A phenylalanine at the start of a helix offered its aromatic ring to the binder, in a site that also held a set of leucines and several charged side chains. The target was a DUF2059 domain-containing protein from Comamonadaceae, and the binder was a helical minibinder of 63 residues. No affinity was measured: all structures and outcomes described here were computed.

Target sequence: MPPIISRIVLTAFLTVSFVTQAQTPQGAPALSPTAMLVQSMGFAAEFKAQVQRMQALPNHAEKTAPRLLALEKKMINLSEVELGGAIARALDTSLSASDSILIAEHYNSSLGKKLARLTEQAQAAAAKDKTASFTVHLANLLQTLSPDERRGLDTFAATGATDRLVKLLDSEAFNQALLRELEALPVAAR

Starting binder, the first baseline: MSDKFLEEGKEAVEVAKEKGFSPSEIEFLALGFIQELDDNAEDHDEYEEVKEVFEYLEEVFSR

Predicted complex (target, then binder):
């Protein structure tokens, strides 16, 4: 079980600033709900960014099995479309369409977008004010949520959809499915 | 091997509880904390500690 793959996706949930408007290509087949989620949340870009952060760690090449280094190189060299497809297919066996829809609807809602903005503000505040941690800054900003917004967050959390996705992304089943999908793709052109 | 990140995570949860946050707000804070740790890990030992913190918080919030 490669631990790198099980950890890559946690950060994608909190960088909802990648709610770039997904544009359906003209003439393309309709994407499944899971593929739409992967595209709309920018999971492929986040997987690449996480691999790049791992590769920047001291002695990474010496501390990482050669097979995993090869997979990292493949993930970075695949297009976002190819990598996103592999991620979506790996999720599709375990993540329900209803969970995919619930998560995407939340992150595209006004509440989900506000939560992303508050997270970015906390990051900026923590960079400027070292007397408090990022978490303290974010906690202070969350106190600005209205009662309706707090109930909306509670309602979304009660679905369990995020928890199931987070656990799935950390699971051995997802790691093995993703490895199979990556190995099935052609090697990047030399 | 340091427990610094785990201690920070436990403190953050306690601060959120003292502020009267709901379990869903505490969960959102915890995910934000993990992302921040993961983004700022500077070596493989810190990266492995983030994994331990994530596993701890996942169990706390999966009830």
């Amino acid at each position: 079980m490669p631990p790198i793959i099980s950890r890559i996706v946690l950060t994608a949930f909190l960088t909802v600033s990648f709610v770039t408007q997904a544009q359906t290509p003209q003439g393309a087949p309709a994407l499944s709900p899971t593929a739409m989620l992967v595209q709309s949340m920018g999971f492929a870009a986040e997987f690449k960014a996480q691999v790049q952060r791992m590769q920047a760690l001291p002695n990474h090449a010496e501390k990482t099995a050669p097979r995993l280094l090869a997979l990292e190189k493949k993930m970075i060299n695949l297009s976002e479309v190819e990598l996103g497809g592999a991620i979506a297919r790996a999720l599709d066996t375990s993540l329900s369409a209803s969970d995919s829809i619930l998560i995407a609807e939340h992150y595209n809602s006004s509440l989900g977008k506000k939560l992303a903005r508050l997270t970015e503000q906390a990051q900026a505040a923590a960079a400027k004010d070292k007397t408090a941690s990022f978490t303290v800054h974010l906690a202070n900003l969350l106190q600005t949520l209205s009662p309706d917004e707090r109930r909306g967050l509670d309602t979304f959390a009660a679905t369990g959809a995020t928890d199931r996705l987070v656990k799935l992304l950390d699971s051995e089943a997802f790691n093995q499915a993703l490895l199979r999908e990556l190995e099935a793709l052609p090697v990047a052109a030399r | 091997m340091s427990d610094k990140f785990l201690e920070e995570g436990k403190e953050a949860v306690e601060v959120a509880k003292e502020k009267g946050f709901s379990p869903s707000e505490i969960e959102f804070l915890a995910l934000g904390f993990i992302q921040e740790l993961d983004d700022n890990a500077e070596d493989h030992d810190e990266y492995e500690e983030v994994k331990e913190v994530f596993e701890y918080l996942e169990e706390v919030f999966s009830r």

In the starting model, the binder's second helix laid Phe28, Leu29 and Leu31 among target leucines 14, 115, 138 and 142. Its first helix reached target Thr135 and Ala139, while its third lay against target Arg7, Leu10 and Met54.

Trial 1, Gln35Lys, left the prediction essentially unchanged. In the second helix, the glutamine had rested on target Thr11 and Leu14, whereas the lysine lay against target Thr15 and Phe18. Binder Lys19 also lost its contacts with target Ala139 and Asn140. One patch apparently served about as well as the other, and the baseline stood.

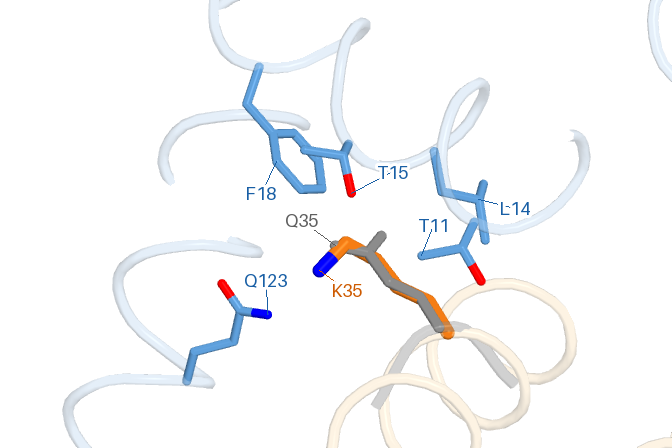
Gln35Lys, with the old side chain in gray, the new one in orange, and target residues including Thr11, Leu14, Thr15 and Phe18 in blue. Only one of the repeated predictions is pictured each time, with dashes for its possible hydrogen bonds; the text goes by what most predictions agree on, which may be fewer bonds.

In trial 2, Glu42Gln was neither favored nor disfavored by the calculation. Both side chains only grazed target Leu57 and Pro58 from a binder loop, so the charge probably mattered little there. The swap was not kept.

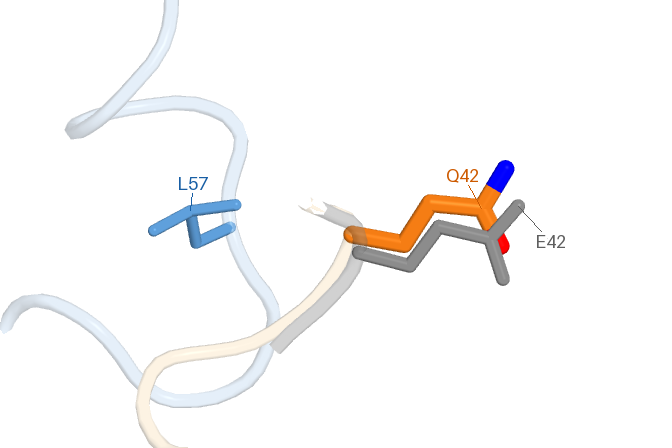
Glu42Gln, shown with target Leu57.

Glu36Tyr, in trial 3, came out ahead in the prediction. This second-helix position lay against target Phe134 before and after, but an aromatic ring plausibly suited that nonpolar neighbor better than a carboxylate did. Binder Phe33 also gained contact with target Phe134 and Thr135, and binder Gln35 with target Thr15, although binder Leu29 drew away from target Leu142. This design became the baseline.

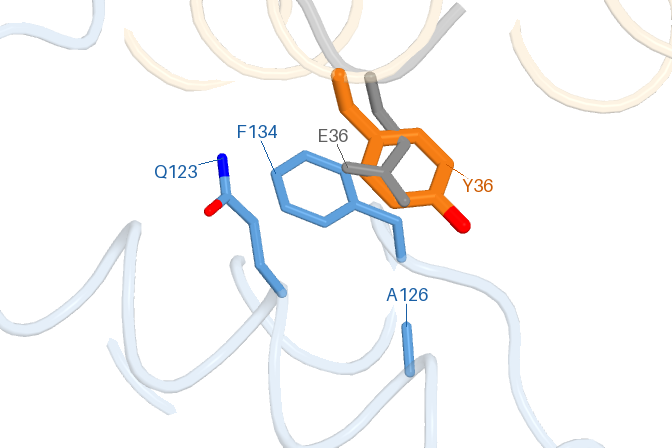
Glu36Tyr, shown with target Gln123, Ala126 and Phe134.

Trial 4 introduced Asp38Gln, which was expected to bind about as well as the baseline. The second-helix aspartate had formed a salt bridge with target Arg7 and a hydrogen bond to target Thr11. Glutamine gave up the bridge, kept the bond, and added others to target Gln50 and the backbone of target Leu10. These changes seemed to cancel, and aspartate stayed.

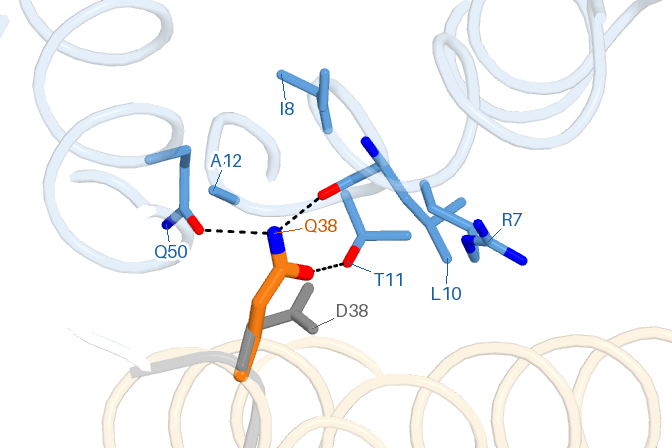
Asp38Gln, with target residues including Arg7, Leu10, Thr11 and Gln50.

For trial 5, Lys19His/Phe33Asp/Gln35Phe was strongly disfavored by the calculation. Histidine in the first helix kept a hydrogen bond to target Gln143 but lost target Ala139 and Asn140. Binder Asp33 bonded to target Thr135 without replacing the ring that had covered target Phe134, and binder Phe35 traded hydrogen bonds to target Thr15 and Gln123 for packing. A charge beside the target's aromatic ring may have been costly, but no swap was tested alone, and none was kept.

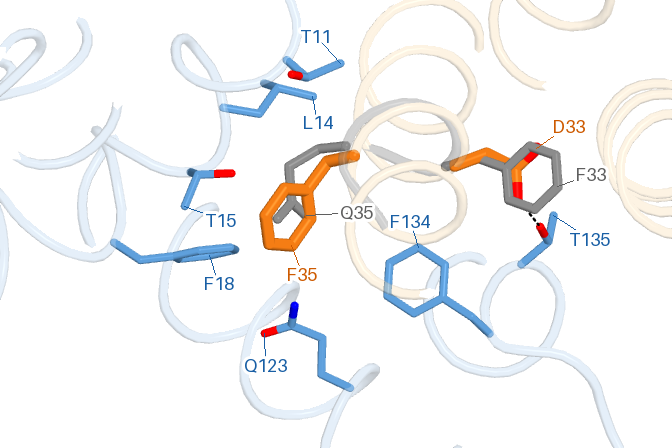
Gln35Phe and Phe33Asp, with target residues including Leu14, Thr15, Gln123, Phe134 and Thr135.

Tyr47Leu, in trial 6, came out level in the prediction. From the third helix, tyrosine had touched target Arg7 and Met54, with a backbone hydrogen bond to the arginine. Leucine instead sat against target Met54 and Leu57, suggesting that a smaller hydrophobic side chain sufficed for this patch. The baseline retained tyrosine.

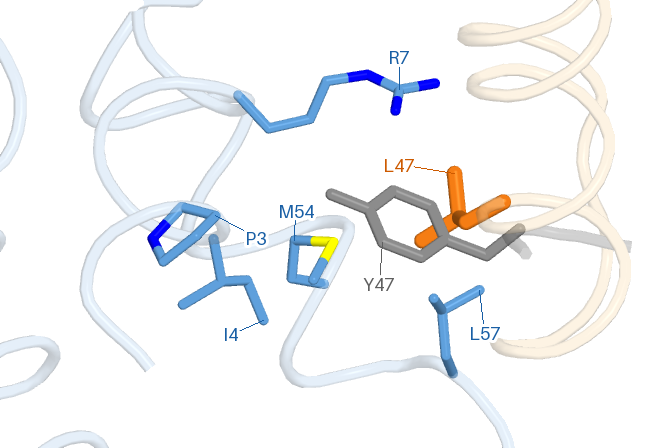
Tyr47Leu, with target residues including Arg7, Met54 and Leu57.

Trial 7 combined Phe28Ile/Leu31Gly/Tyr36Pro and was expected to give a far weaker binder. The original side chains had engaged the target's leucines and Phe134; the variant could not be placed reliably, so its contacts were unknown. All three swaps removed nonpolar bulk, and glycine and proline tend to destabilize helices, so the second helix may have lost both packing and shape. The set was dropped.

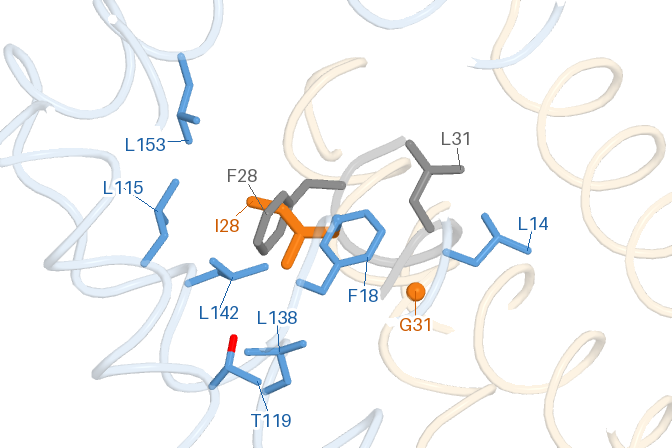
Phe28Ile and Leu31Gly, with target residues including Leu14, Leu115, Leu138 and Leu142.

With Ser24Asp/Asp39Arg/Phe54Met, trial 8 made no appreciable difference to predicted binding. Binder Asp24 replaced a hydrogen bond to target Asp154 with a close approach of like charges. Binder Arg39 exchanged a salt bridge with target Arg53 for bridges with target Glu46 and Glu120, while remaining near that arginine. In the third helix, Met54 kept target Leu10 but lost target Val166 and Asp170. Gains may have offset losses, and the baseline remained.

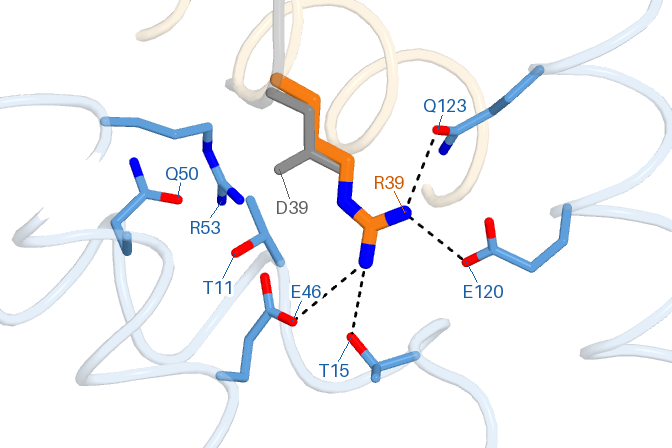
Asp39Arg, with target residues including Glu46, Arg53, Glu120 and Gln123.

In trial 9, Lys19Val/Tyr47Trp/Lys51Val came out behind in the prediction. Binder Val19 still touched target Gln143 but could not make the lysine's hydrogen bonds to it and to target Asn140. The tryptophan spread onto target Ile4 and Leu57, and binder position 51 shifted from target Pro3 to target Pro2 and Arg7. The added packing perhaps failed to repay the lost polar contacts, and the swaps were discarded.

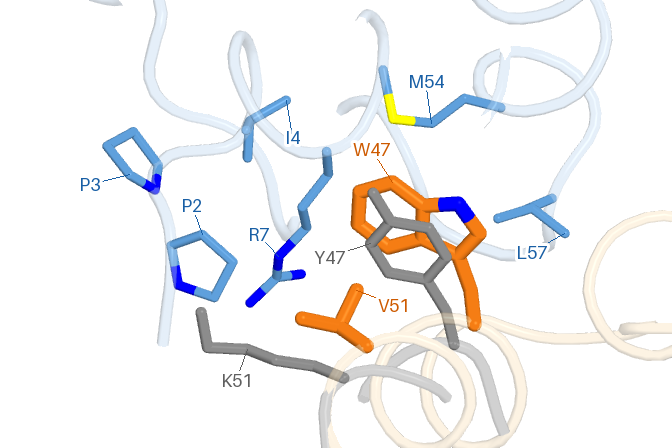
Tyr47Trp and Lys51Val, shown with target Pro2, Pro3, Ile4, Arg7, Met54 and Leu57.

Ser24Arg/Gln35Leu/Tyr47Asp, in trial 10, was heavily disfavored by the calculation and was set aside. No dependable bound arrangement emerged. The swaps removed the groups that had bonded to target Asp154, Thr15 and Gln123, and put a carboxylate where tyrosine had met target Met54. Any of these changes could have contributed.

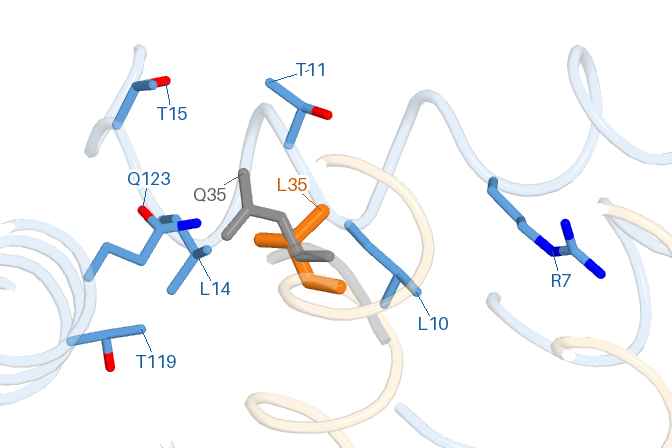
Gln35Leu, with target residues including Thr11, Leu14, Thr15 and Gln123.

Trial 11 made Phe33Leu/Asp45Glu/Lys51Arg, and the result was expected to be a much stronger binder. In the third helix, Lys51 had simply leaned on target Pro3, whereas arginine formed a hydrogen bond to target Ser6 and a salt bridge with target Asp170. Binder Leu33 stayed on target Phe134 but left target Thr135, and binder Glu45 made no lasting contact where aspartate had brushed target Lys63. The first helix now met target Ser133 and Thr135 through Glu11 and Val15, in place of Glu8 and Ala12. Arginine's ability to engage several partners offered a likely explanation, though its share was not isolated. All three swaps joined Tyr36 in the baseline.

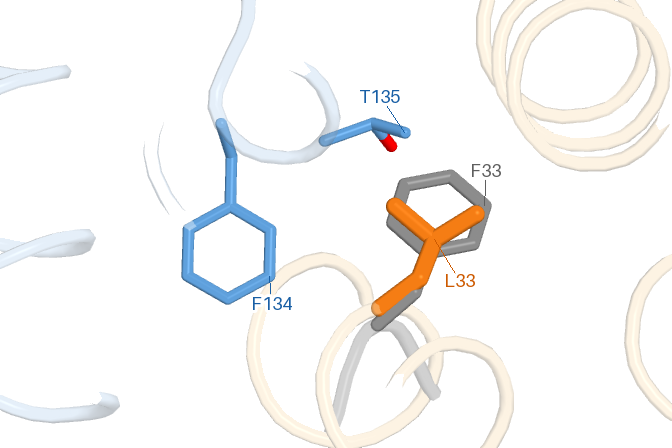
Phe33Leu, shown with target Phe134 and Thr135.

In trial 12, Ser24Met/Phe28Leu/Asp38Tyr fell behind that baseline in the prediction. Methionine lost the serine's hydrogen bond to target Asp154. Leucine kept target Leu115 and Leu142 but exchanged target Leu138 for target Phe18 and Leu153. Tyrosine lay on target Thr11 and Leu14, without the former bonds to target Gln50 and Arg53. Nonpolar contact may have been a poor substitute for these hydrogen bonds, and nothing was carried forward.

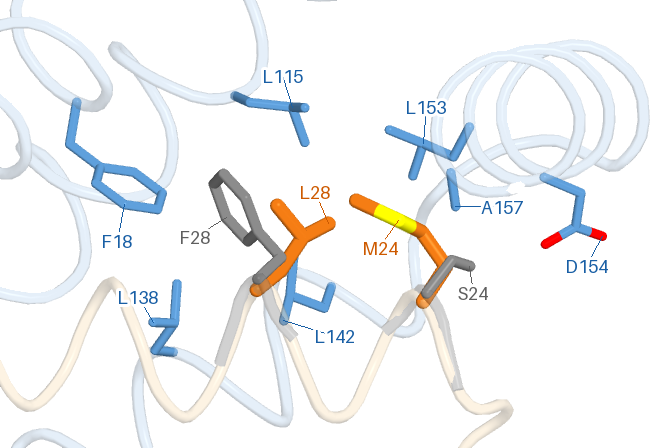
Phe28Leu and Ser24Met, with target residues including Phe18, Leu115, Leu138, Leu142 and Asp154.

Leu33Phe/Asp43Asn/Tyr47Arg, in trial 13, was expected to weaken binding. The restored phenylalanine still met target Phe134, and binder loop position 43 still only skimmed target Leu57 and Pro58. Binder Arg47 lay against target Met54 and Leu57, bringing its positive charge near target Arg53. Repulsion was a plausible cause, but the reversal at position 33 could also have mattered. The baseline held.

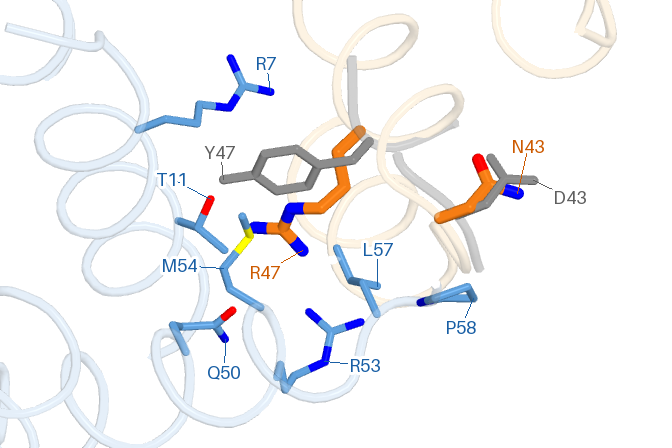
Tyr47Arg and Asp43Asn, with target residues including Arg53, Met54, Leu57 and Pro58.

Trial 14 applied Asp38Gln to the newer baseline, and the calculation showed no preference. Contacts with target Thr11, Gln50 and Arg53 gave way to a hydrogen bond to the backbone of target Arg7. The contacts did not explain why this cost so little. Aspartate was retained.

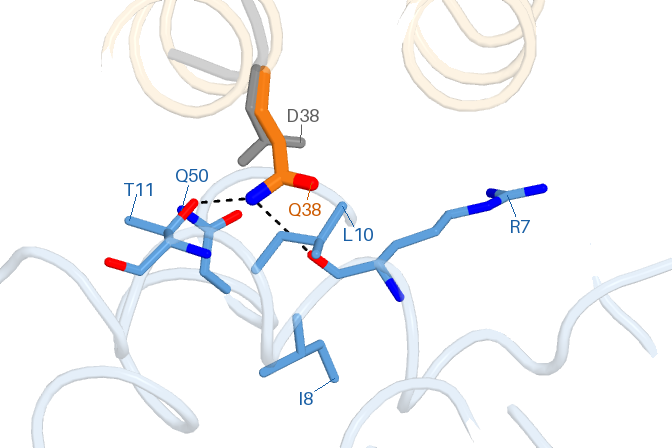
Asp38Gln, shown with target Arg7, Ile8, Leu10, Thr11 and Gln50.

In trial 15, Phe21Leu/Ile34Thr/Val50Arg came out far behind in the prediction. The binder's loop phenylalanine had spanned target Ala139, Leu142 and Gln143, of which leucine reached only the alanine. Threonine lost the isoleucine's hold on target Leu10, and binder position 50 remained marginal to the interface despite its new charge. Thinner hydrophobic packing in separate places probably contributed, and the swaps were rejected.

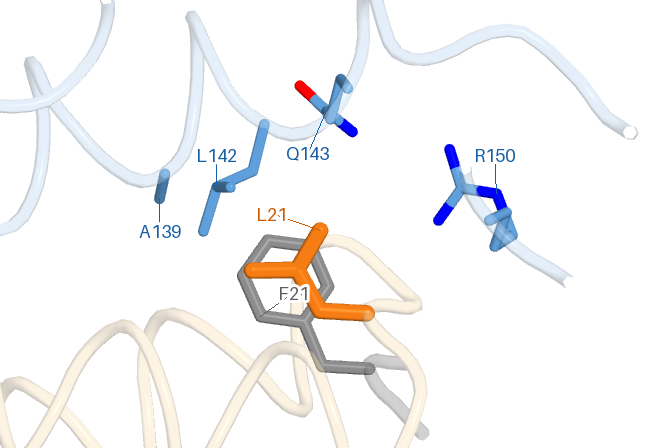
Phe21Leu, shown with target Ala139, Leu142, Gln143 and Arg150.

The best design overall was that of trial 11, carrying Phe33Leu/Glu36Tyr/Asp45Glu/Lys51Arg. It was strongly favored over the start by the calculation, and its interface was modelled with confidence.

Final binder: MSDKFLEEGKEAVEVAKEKGFSPSEIEFLALGLIQYLDDNAEDHEEYEEVREVFEYLEEVFSR

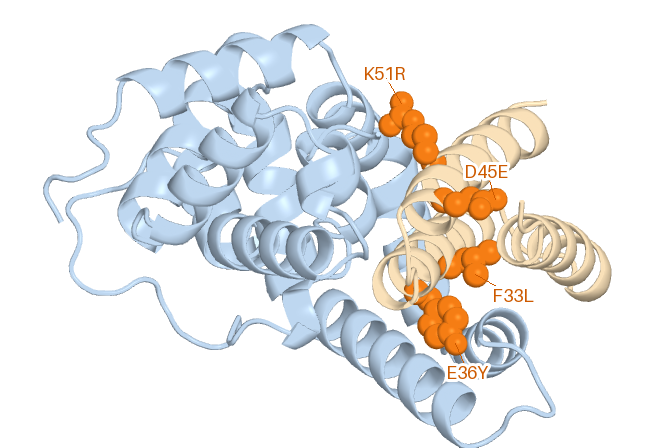
The whole final complex, with the target in pale blue, the binder in pale orange, and side chains that differ from the start as orange spheres.

For this target, the predictions favored an intact second helix with a hydrophobic face: binder Phe28, Leu29, Leu31 and Ile34, joined by loop residue Phe21, against the target's leucines. Target Phe134 was best served by binder Leu33 and Tyr36, the tyrosine being the only gain traced to a single swap. Around this core, the favored design placed polar side chains, with binder Lys19 at target Asn140 and Gln143, binder Ser22 and Ser24 at target Asp154, binder Glu25 at target Arg150, and binder Arg51 between target Ser6 and Asp170. Binder position 47 accepted tyrosine or leucine against target Met54, and binder positions 35, 38 and 42 tolerated the polar alternatives tried.

The evidence on what to avoid came only from combined swaps. Within that limit, the predictions disfavored binders with smaller side chains at 21 and 28, glycine or proline in the second helix, a charge at 33 or 47, or nonpolar replacements for the hydrogen-bonding residues at 19, 24 and 35.